# Designing a nanobody against a RidA family protein

The surface this nanobody covers, on a RidA family protein from Natrialbaceae, is mostly helical. It is rich in glutamates, with a couple of arginines and a patch of leucine, proline and phenylalanines. All structures here are computational models, and all binding outcomes are predictions drawn from them, not measurements.

Target sequence: MENEQIAESRPVRASESSRKQRDGSAFTGAFGKKTGSSDLLFLEGTLPEQDGEVARTEPPSRQLEICLENLEAELRRYGKDPSHVLQLTLYLADMDAYRSVNETYEEFFDETQPARTTVGVCELLGGAAVTIDGVVAIE

Starting nanobody: EVQLVESGGGLVQPGRSLTLSCAASGFSGTFRTVGWYRQAPGKQRELVAAIGTVVTDYADSVKGRFTISRDNAKNSIYLQMNSLRPEDTALYYCAAGTGFISRMKYWGQGTQVTVSS

Predicted structure:
């Protein structure tokens, strides 16, 4: 049995080895992430928007890059950065893109990761291939 | 392997301008994110300016005075610093990364900028 430690505002464990055996796919994300404060910010969905338009013709991994940069820019307005993200939901219009999207995700969230849920959906707003939302620790 | 080498620092008088340059080597392709950070004595390192794939960001204290740019063909990153103030005195670091601006992976040794009479 693994020794699980829950630390304030940090992942319980960023563990690639906690993945379940599934269709050969590796999953990314922490088991959970605890806030050290009582204040939370719940994010609306982040679209892969560039210059006021959804970048729907870009590859899904590029759309994730745009979403993540937009998220980081918004977090800076609150004096925060991606390490404060507690939970993130990754939405894919086509699960065949999972591997490429996940590779890009891991390049962004290399050490400290939020808890993550990945969901396949039939359609995303604006014809996006990828969107994200999440919960952020403010204090 | 990956090296970032800053140049262009020095001693300048208040109100003058200075251009910092950063040459990157040992990385094939281009970095997703590049930026300039600075650290004054006794203070924490802070972002000055950064270029992502969508967003270009500046610290409030330098907005309107400093301009970051990059030349991907030469793997070079620049910081044009105008209207320098004594408060801009710091060790300036070039940084580059593959993801978030807040998580730069590669750092230079820094170049000193000193603004004083």
């Amino acid at each position: 049995m693994e020794n699980e430690q829950i630390a304030e505002s940090r992942p319980v464990r960023a563990s690639e080895s906690s993945r379940k055996q599934r269709d050969g796919s590796a999953f990314t994300g922490a088991f959970g992430k605890k806030t050290g404060s009582s204040d939370l910010l719940f994010l609306e969905g982040t679209l892969p928007e560039q210059d006021g338009e959804v970048a729907r013709t870009e590859p899904p991994s590029r759309q994730l890059e745009i979403c993540l940069e937009n998220l980081e820019a918004e977090l800076r307005r609150y004096g925060k950065d991606p390490s404060h993200v507690l939970q993130l939901t990754l939405y894919l219009a086509d699960m065949d893109a999972y591997r490429s999207v996940n590779e890009t995700y891991e390049e962004f969230f290399d050490e400290t990761q939020p808890a993550r849920t990945t969901v396949g959906v039939c359609e995303l707003l604006g014809g996006a291939a990828v969107t994200i939302d999440g919960v952020v620790a403010i204090e | 392997e990956v090296q970032l080498v800053e140049s262009g620092g020095g001693l300048v008088q208040p109100g003058r301008s200075l251009t910092l340059s950063c040459a990157a080597s040992g990385f094939s392709g281009t970095f997703r994110t590049v930026g300039w950070y600075r650290q004054a004595p006794g203070k924490q390192r802070e972002l000055v300016a950064a270029i992502g794939t969508v967003v270009t960001d500046y610290a409030d204290s330098v907005k309107g005075r400093f301009t970051i740019s990059r030349d991907n063909a030469k793997n070079s990153i620049y910081l044009q610093m105008n209207s320098l103030r004594p408060e801009d005195t710091a060790l300036y670091y070039c940084a580059a990364g593959t993801g978030f601006i807040s998580r730069m992976k590669y750092w230079g040794q820094g170049t000193q900028v000193t603004v004083s009479s």

Numbering is sequential along each chain, not by an antibody scheme. The binder meets the target through R32 in CDR1 and stretches of CDR2 and CDR3. Each candidate is built on, and compared with, the template, meaning the best design so far.

## F100L and R103Y

In CDR3, F100 rests against target L68, E72, P82, F108 and F109, while R103 forms salt bridges with target D110 and E111. Provided F100L and R103Y are present, the binder's hold is predicted to loosen sharply. No reliable pose emerges to show which mutation is responsible.

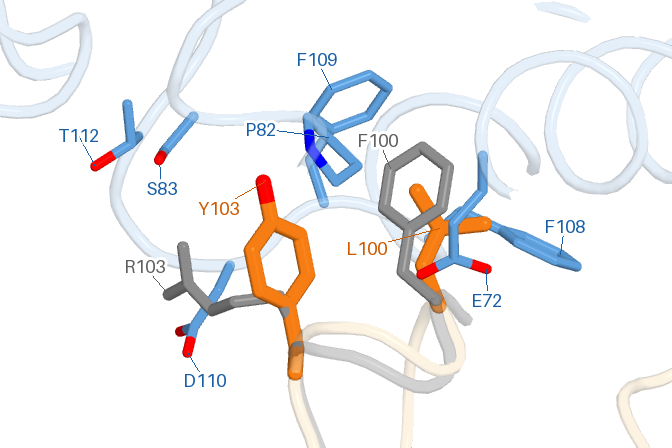
F100L and R103Y near target P82, F108 and D110, with old side chains gray, new ones orange and target residues blue. These views use one predicted model apiece and draw its polar contacts as dashes; some don't hold up in repeat predictions, and the text doesn't count them.

## T53E and T98K

T53 in CDR2 hydrogen-bonds to target R62 and E69; T98 in CDR3 grazes target E107 and F108. In the model, this variant engages the target less strongly than the template does. E53 pairs with R62 but approaches target E65, while K98 stays peripheral. A longer, charged residue may fit poorly at 53, though neither mutation is isolated.

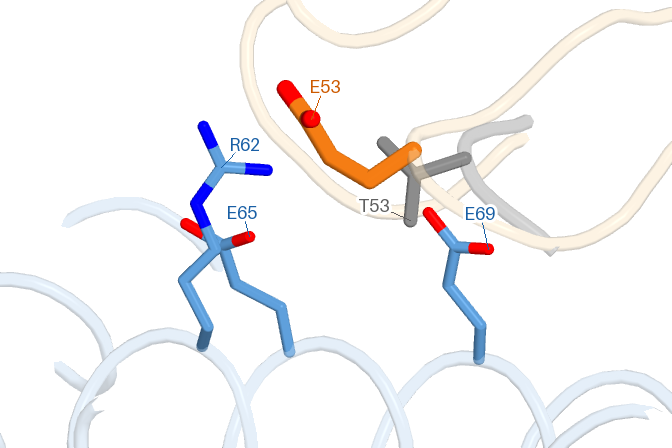
T53E beside target R62, E65 and E69.

## D57P and F100L

D57 in CDR2 forms a salt bridge with target R76, and F100 covers the hydrophobic patch. The call for this pair: predicted binding is far down. The binder cannot be placed with confidence, so contacts offer no explanation.

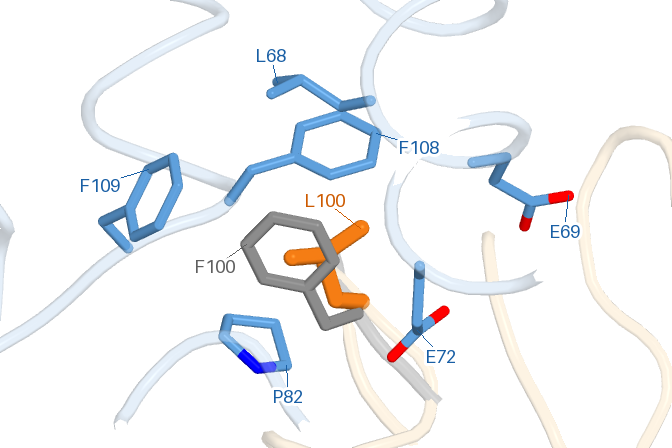
F100L among target L68, P82, F108 and F109.

## V54H and R103F

V54 in CDR2 touches target I66 and E69; R103 pairs with target D110 and E111. The binder with both mutations is a stronger predicted hit, and becomes the template. H54 adds contact with target Q50 and a hydrogen bond to target N70, while F103 trades the salt bridges for packing against target P82 and S83. Either change could supply the gain.

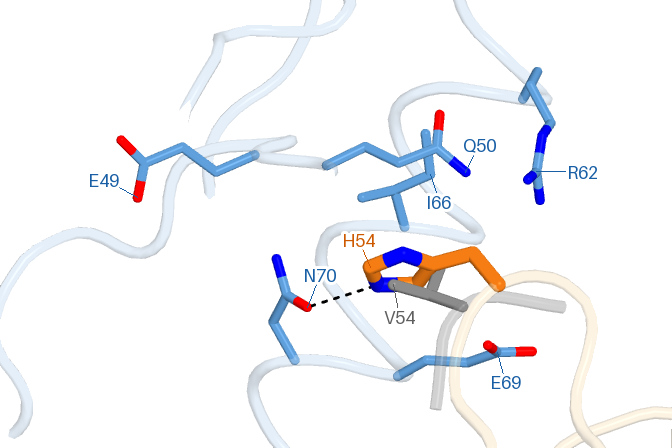
V54H with target Q50, I66, E69 and N70.

## I101H

I101 in CDR3 hydrogen-bonds through its backbone to target E72. Provided I101H is present, the hold is expected to loosen greatly. Modeling yields no dependable pose. Since the original bond uses the backbone, isoleucine may matter for the loop's shape.

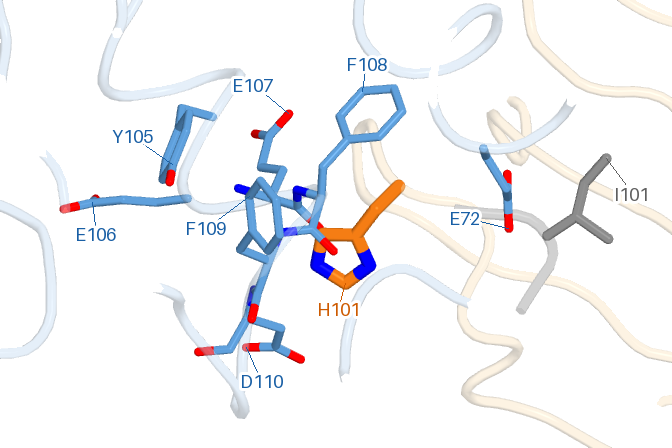
I101H laid onto the earlier design's pose, near target E72, F108 and F109.

## V55Y

V55 in CDR2 makes a backbone hydrogen bond to target E69. The V55Y variant is predicted to engage about as strongly as the template, which stays. Y55 lies against target E69 and A73 without that bond, so gain and loss may cancel.

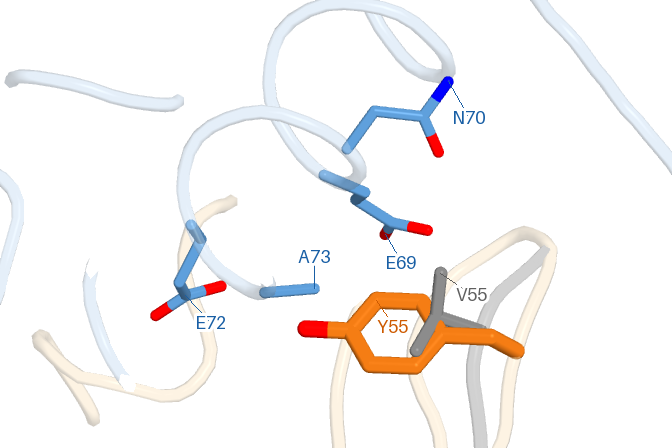
V55Y beside target E69 and A73.

## T98H and F100L

T98 now hydrogen-bonds to the backbone of target E107, and F100 still occupies the hydrophobic patch. Here the computed call is that binding is steeply down. With no trustworthy pose, the cause cannot be traced to either mutation.

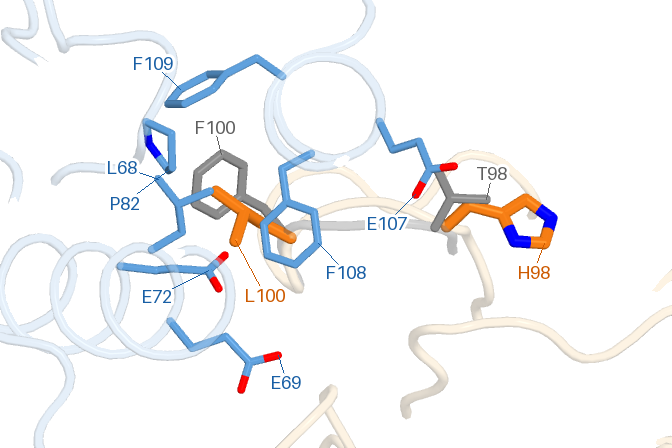
T98H and F100L near target L68, P82, E107 and F108.

## G99K

G99 in CDR3 only brushes target E107 and F108. The binder with G99K is a far weaker predicted hit than the template. K99 gains a salt bridge to target D110, but the pose shifts: binder R32 loses its packing against target F108, and binder T53 its bonds to target R62. A side chain here probably disturbs how the binder sits.

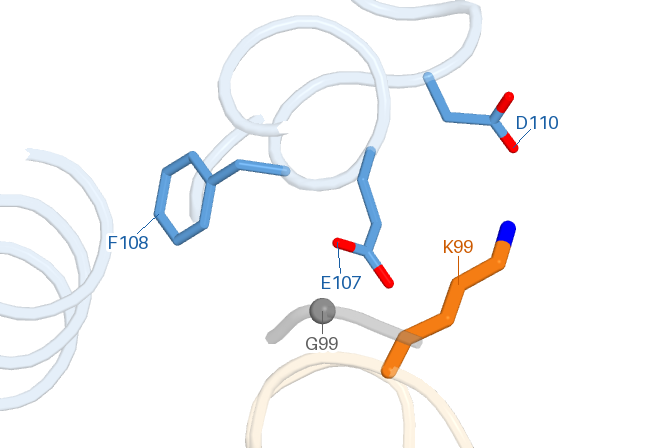
G99K with target E107, F108 and D110.

## V55L

V55 offers target E69 just a backbone hydrogen bond. Provided V55L is present, the modeled hold tightens, and the mutation joins the template. L55 keeps the bond and also leans against E69. Leucine apparently adds reach without displacing the backbone.

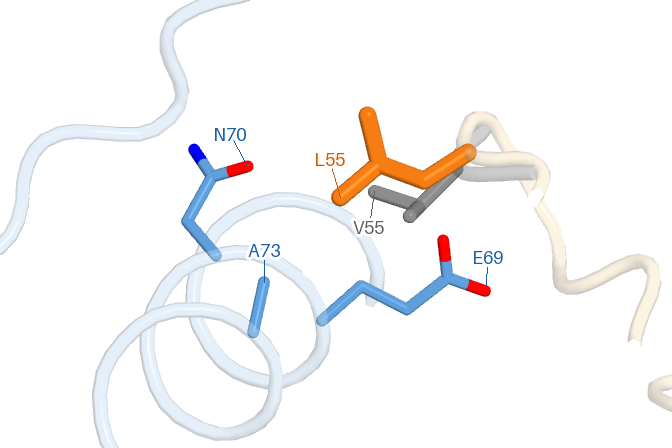
V55L beside target E69, N70 and A73.

## D57I

D57 pairs its charge with target R76. The D57I variant is predicted to engage more strongly than the template, and replaces it. I57 rests against R76, although binder S102 loses contact with target D81. An exposed salt bridge often earns little because water competes for both charges, so nonpolar contact may be worth more here.

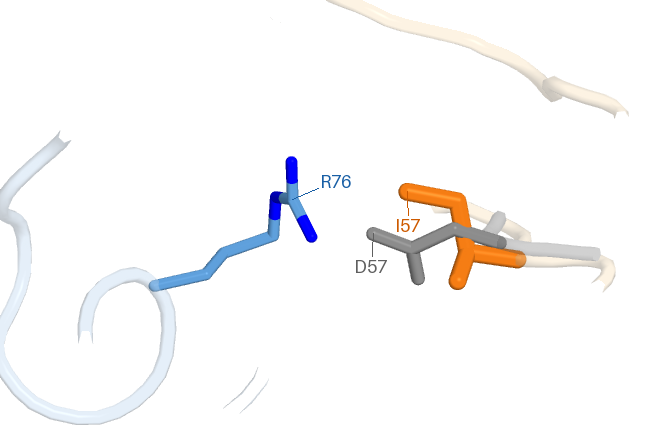
D57I beside target R76.

## H54V and I57E

H54 touches target Q50, I66 and E69 and hydrogen-bonds to target N70; I57 lies against target R76. The call for this candidate: predicted binding is far down. V54 keeps the packing but lacks the N70 bond, and E57 restores a salt bridge to R76. Losing either the histidine's bond or the isoleucine's contact could be responsible.

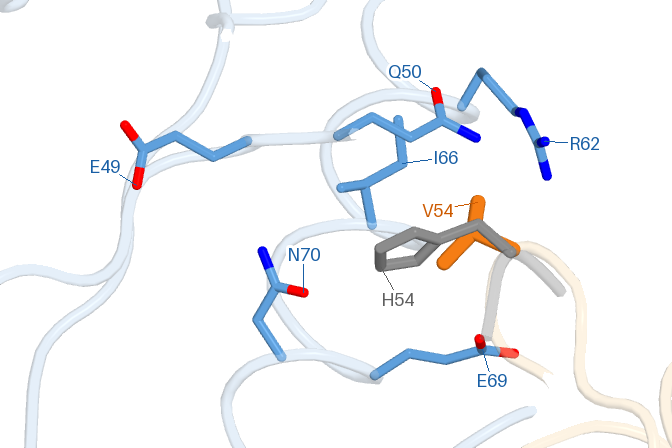
H54V with target Q50, I66, E69 and N70.

## F103W

F103 sits against target P82 and S83. The binder with F103W is a comparable predicted hit, so the template keeps phenylalanine. W103 also reaches target F108, F109 and E111, but binder T98 loses its bond to target E107, perhaps offsetting the broader contact.

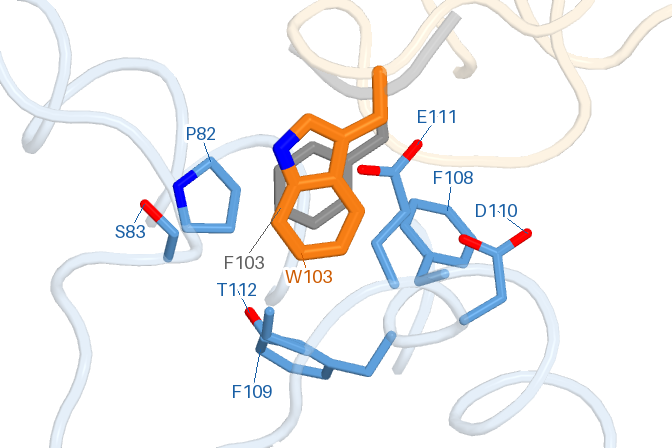
F103W among target P82, S83, F108, F109 and E111.

## H54Y and F100N

H54 supplies the bond to target N70, and F100 the ring on the hydrophobic patch. With both mutations present, the hold is expected to loosen severely. Y54 bonds to target R62 instead. N100 bonds to the backbone of target F108 but loses target L68 and F109. A small polar residue probably suits that patch poorly, though H54Y may contribute.

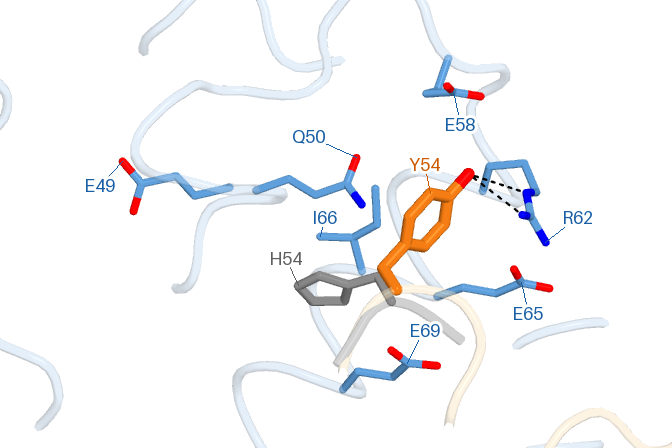
H54Y with target Q50, R62, I66 and E69.

## T53D and H54V

T53 bonds to target R62 and E69 and touches target E65, while H54 bonds to target N70. This variant's computed engagement is much weaker than the template's. D53 forms a salt bridge with R62 but sits near the like charges of E65 and E69, and V54 gives up N70 and target I66. Both changes plausibly hurt.

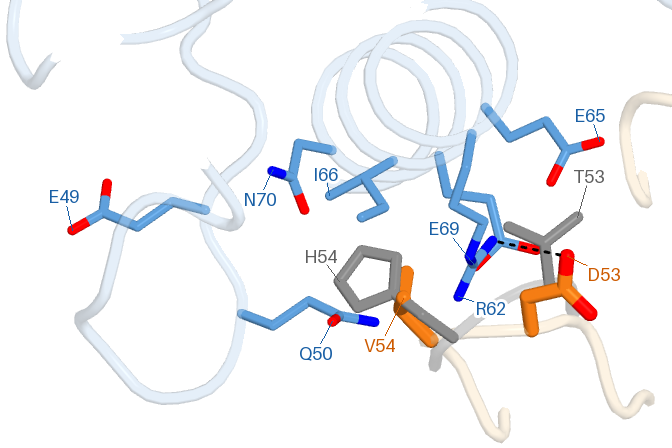
T53D and H54V near target R62, E65, E69 and N70.

## T53R

T53 uses its hydroxyl to bond to target E69. The call for T53R: predicted binding is sharply down. R53 retains the backbone bonds and the contact with target E65, but loses the side-chain bond and gains no salt bridge. Since neither charge has helped, this site seems to prefer a small, neutral hydrogen-bonding residue.

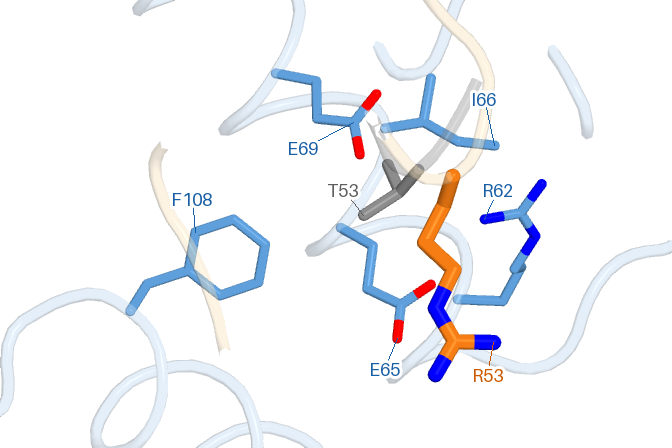
T53R among target R62, E65 and E69.

## G99F

G99 makes only glancing contact with target E107 and F108. The binder with G99F is a weaker predicted hit than the template. F99 meets target E65, L68, E69 and F108, but binder R32 loses its packing and its salt bridge to E107, and nears the positive target R62. As with lysine, added bulk seems to cost existing contacts.

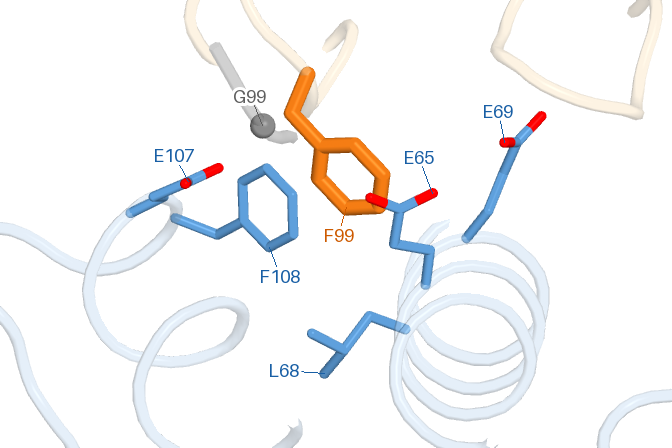
G99F among target E65, L68, E69 and F108.

## L55I and F103K

L55 touches and bonds to target E69; F103 covers target P82 and S83. Provided both mutations are present, the modeled hold loosens greatly. I55 loses the backbone bond, K103 merely skims target E107, F108 and D110, and binder R32 again loses contacts. The damage may come from either site.

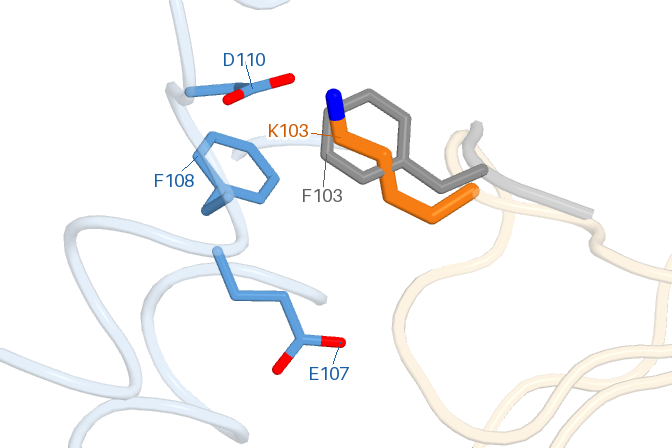
F103K near target E107, F108 and D110, with the old binder laid onto the new pose.

## F100L

F100 spans target L68, E72, P82, F108 and F109. The variant with F100L alone is predicted to engage far less strongly than the template. L100 keeps most neighbors, adding target E69 and a backbone bond to F108, but loses F109; binder R32 and T53 stop resting against target E65. These contacts only partly explain so large a drop, suggesting that the ring's size and flatness matter.

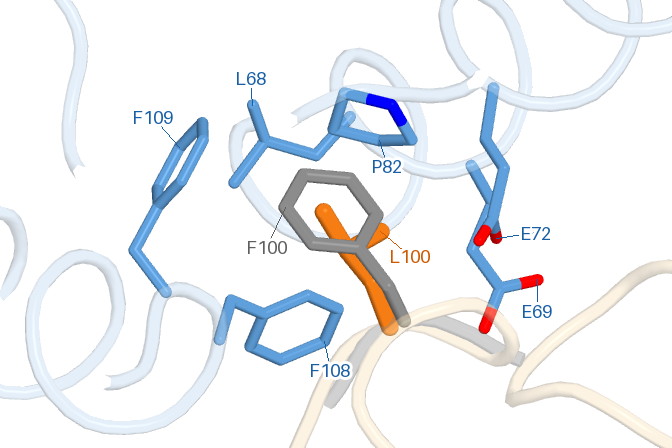
F100L among target L68, E69, E72, P82, F108 and F109.

## The resulting design

The best design carries V54H, V55L, D57I and R103F. It is predicted to bind far better than the starting nanobody, with a confidently modeled interface.

Final sequence: EVQLVESGGGLVQPGRSLTLSCAASGFSGTFRTVGWYRQAPGKQRELVAAIGTHLTIYADSVKGRFTISRDNAKNSIYLQMNSLRPEDTALYYCAAGTGFISFMKYWGQGTQVTVSS

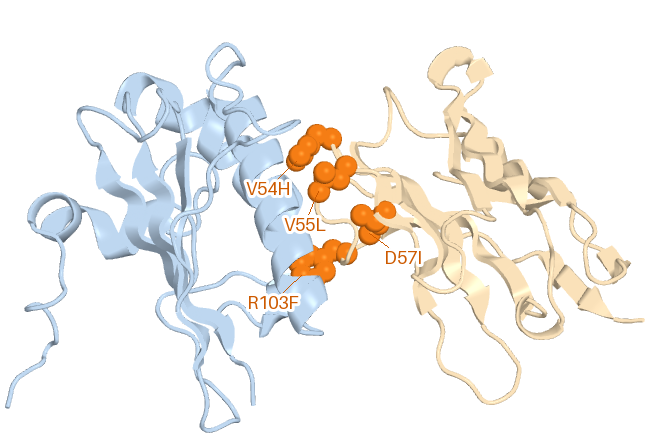
The final complex, with the target pale blue, the binder pale orange and the mutated side chains as orange spheres.

## What this target wants from a binder

In CDR3, the predictions favor phenylalanine at 100 on the patch around target L68, P82, F108 and F109, flanked by glycine at 99 and isoleucine at 101. At 103, phenylalanine and tryptophan serve about equally against target P82 and S83.

In CDR2, they favor threonine at 53 and leucine at 55 against target E69, histidine at 54 reaching target N70, and nonpolar isoleucine at 57 against target R76. The gains from binder H54 and F103 are never separated. Binder R32, paired with target E65 and E107, and binder S102, bonded to target E72, also support the modeled interface but are never varied.

The predictions disfavor charge at 53, bulk at 99, smaller residues at 100 and histidine at 101. Despite the target's many charges, no candidate that adds a salt bridge improves predicted binding; the favored designs add packing while preserving the existing hydrogen bonds.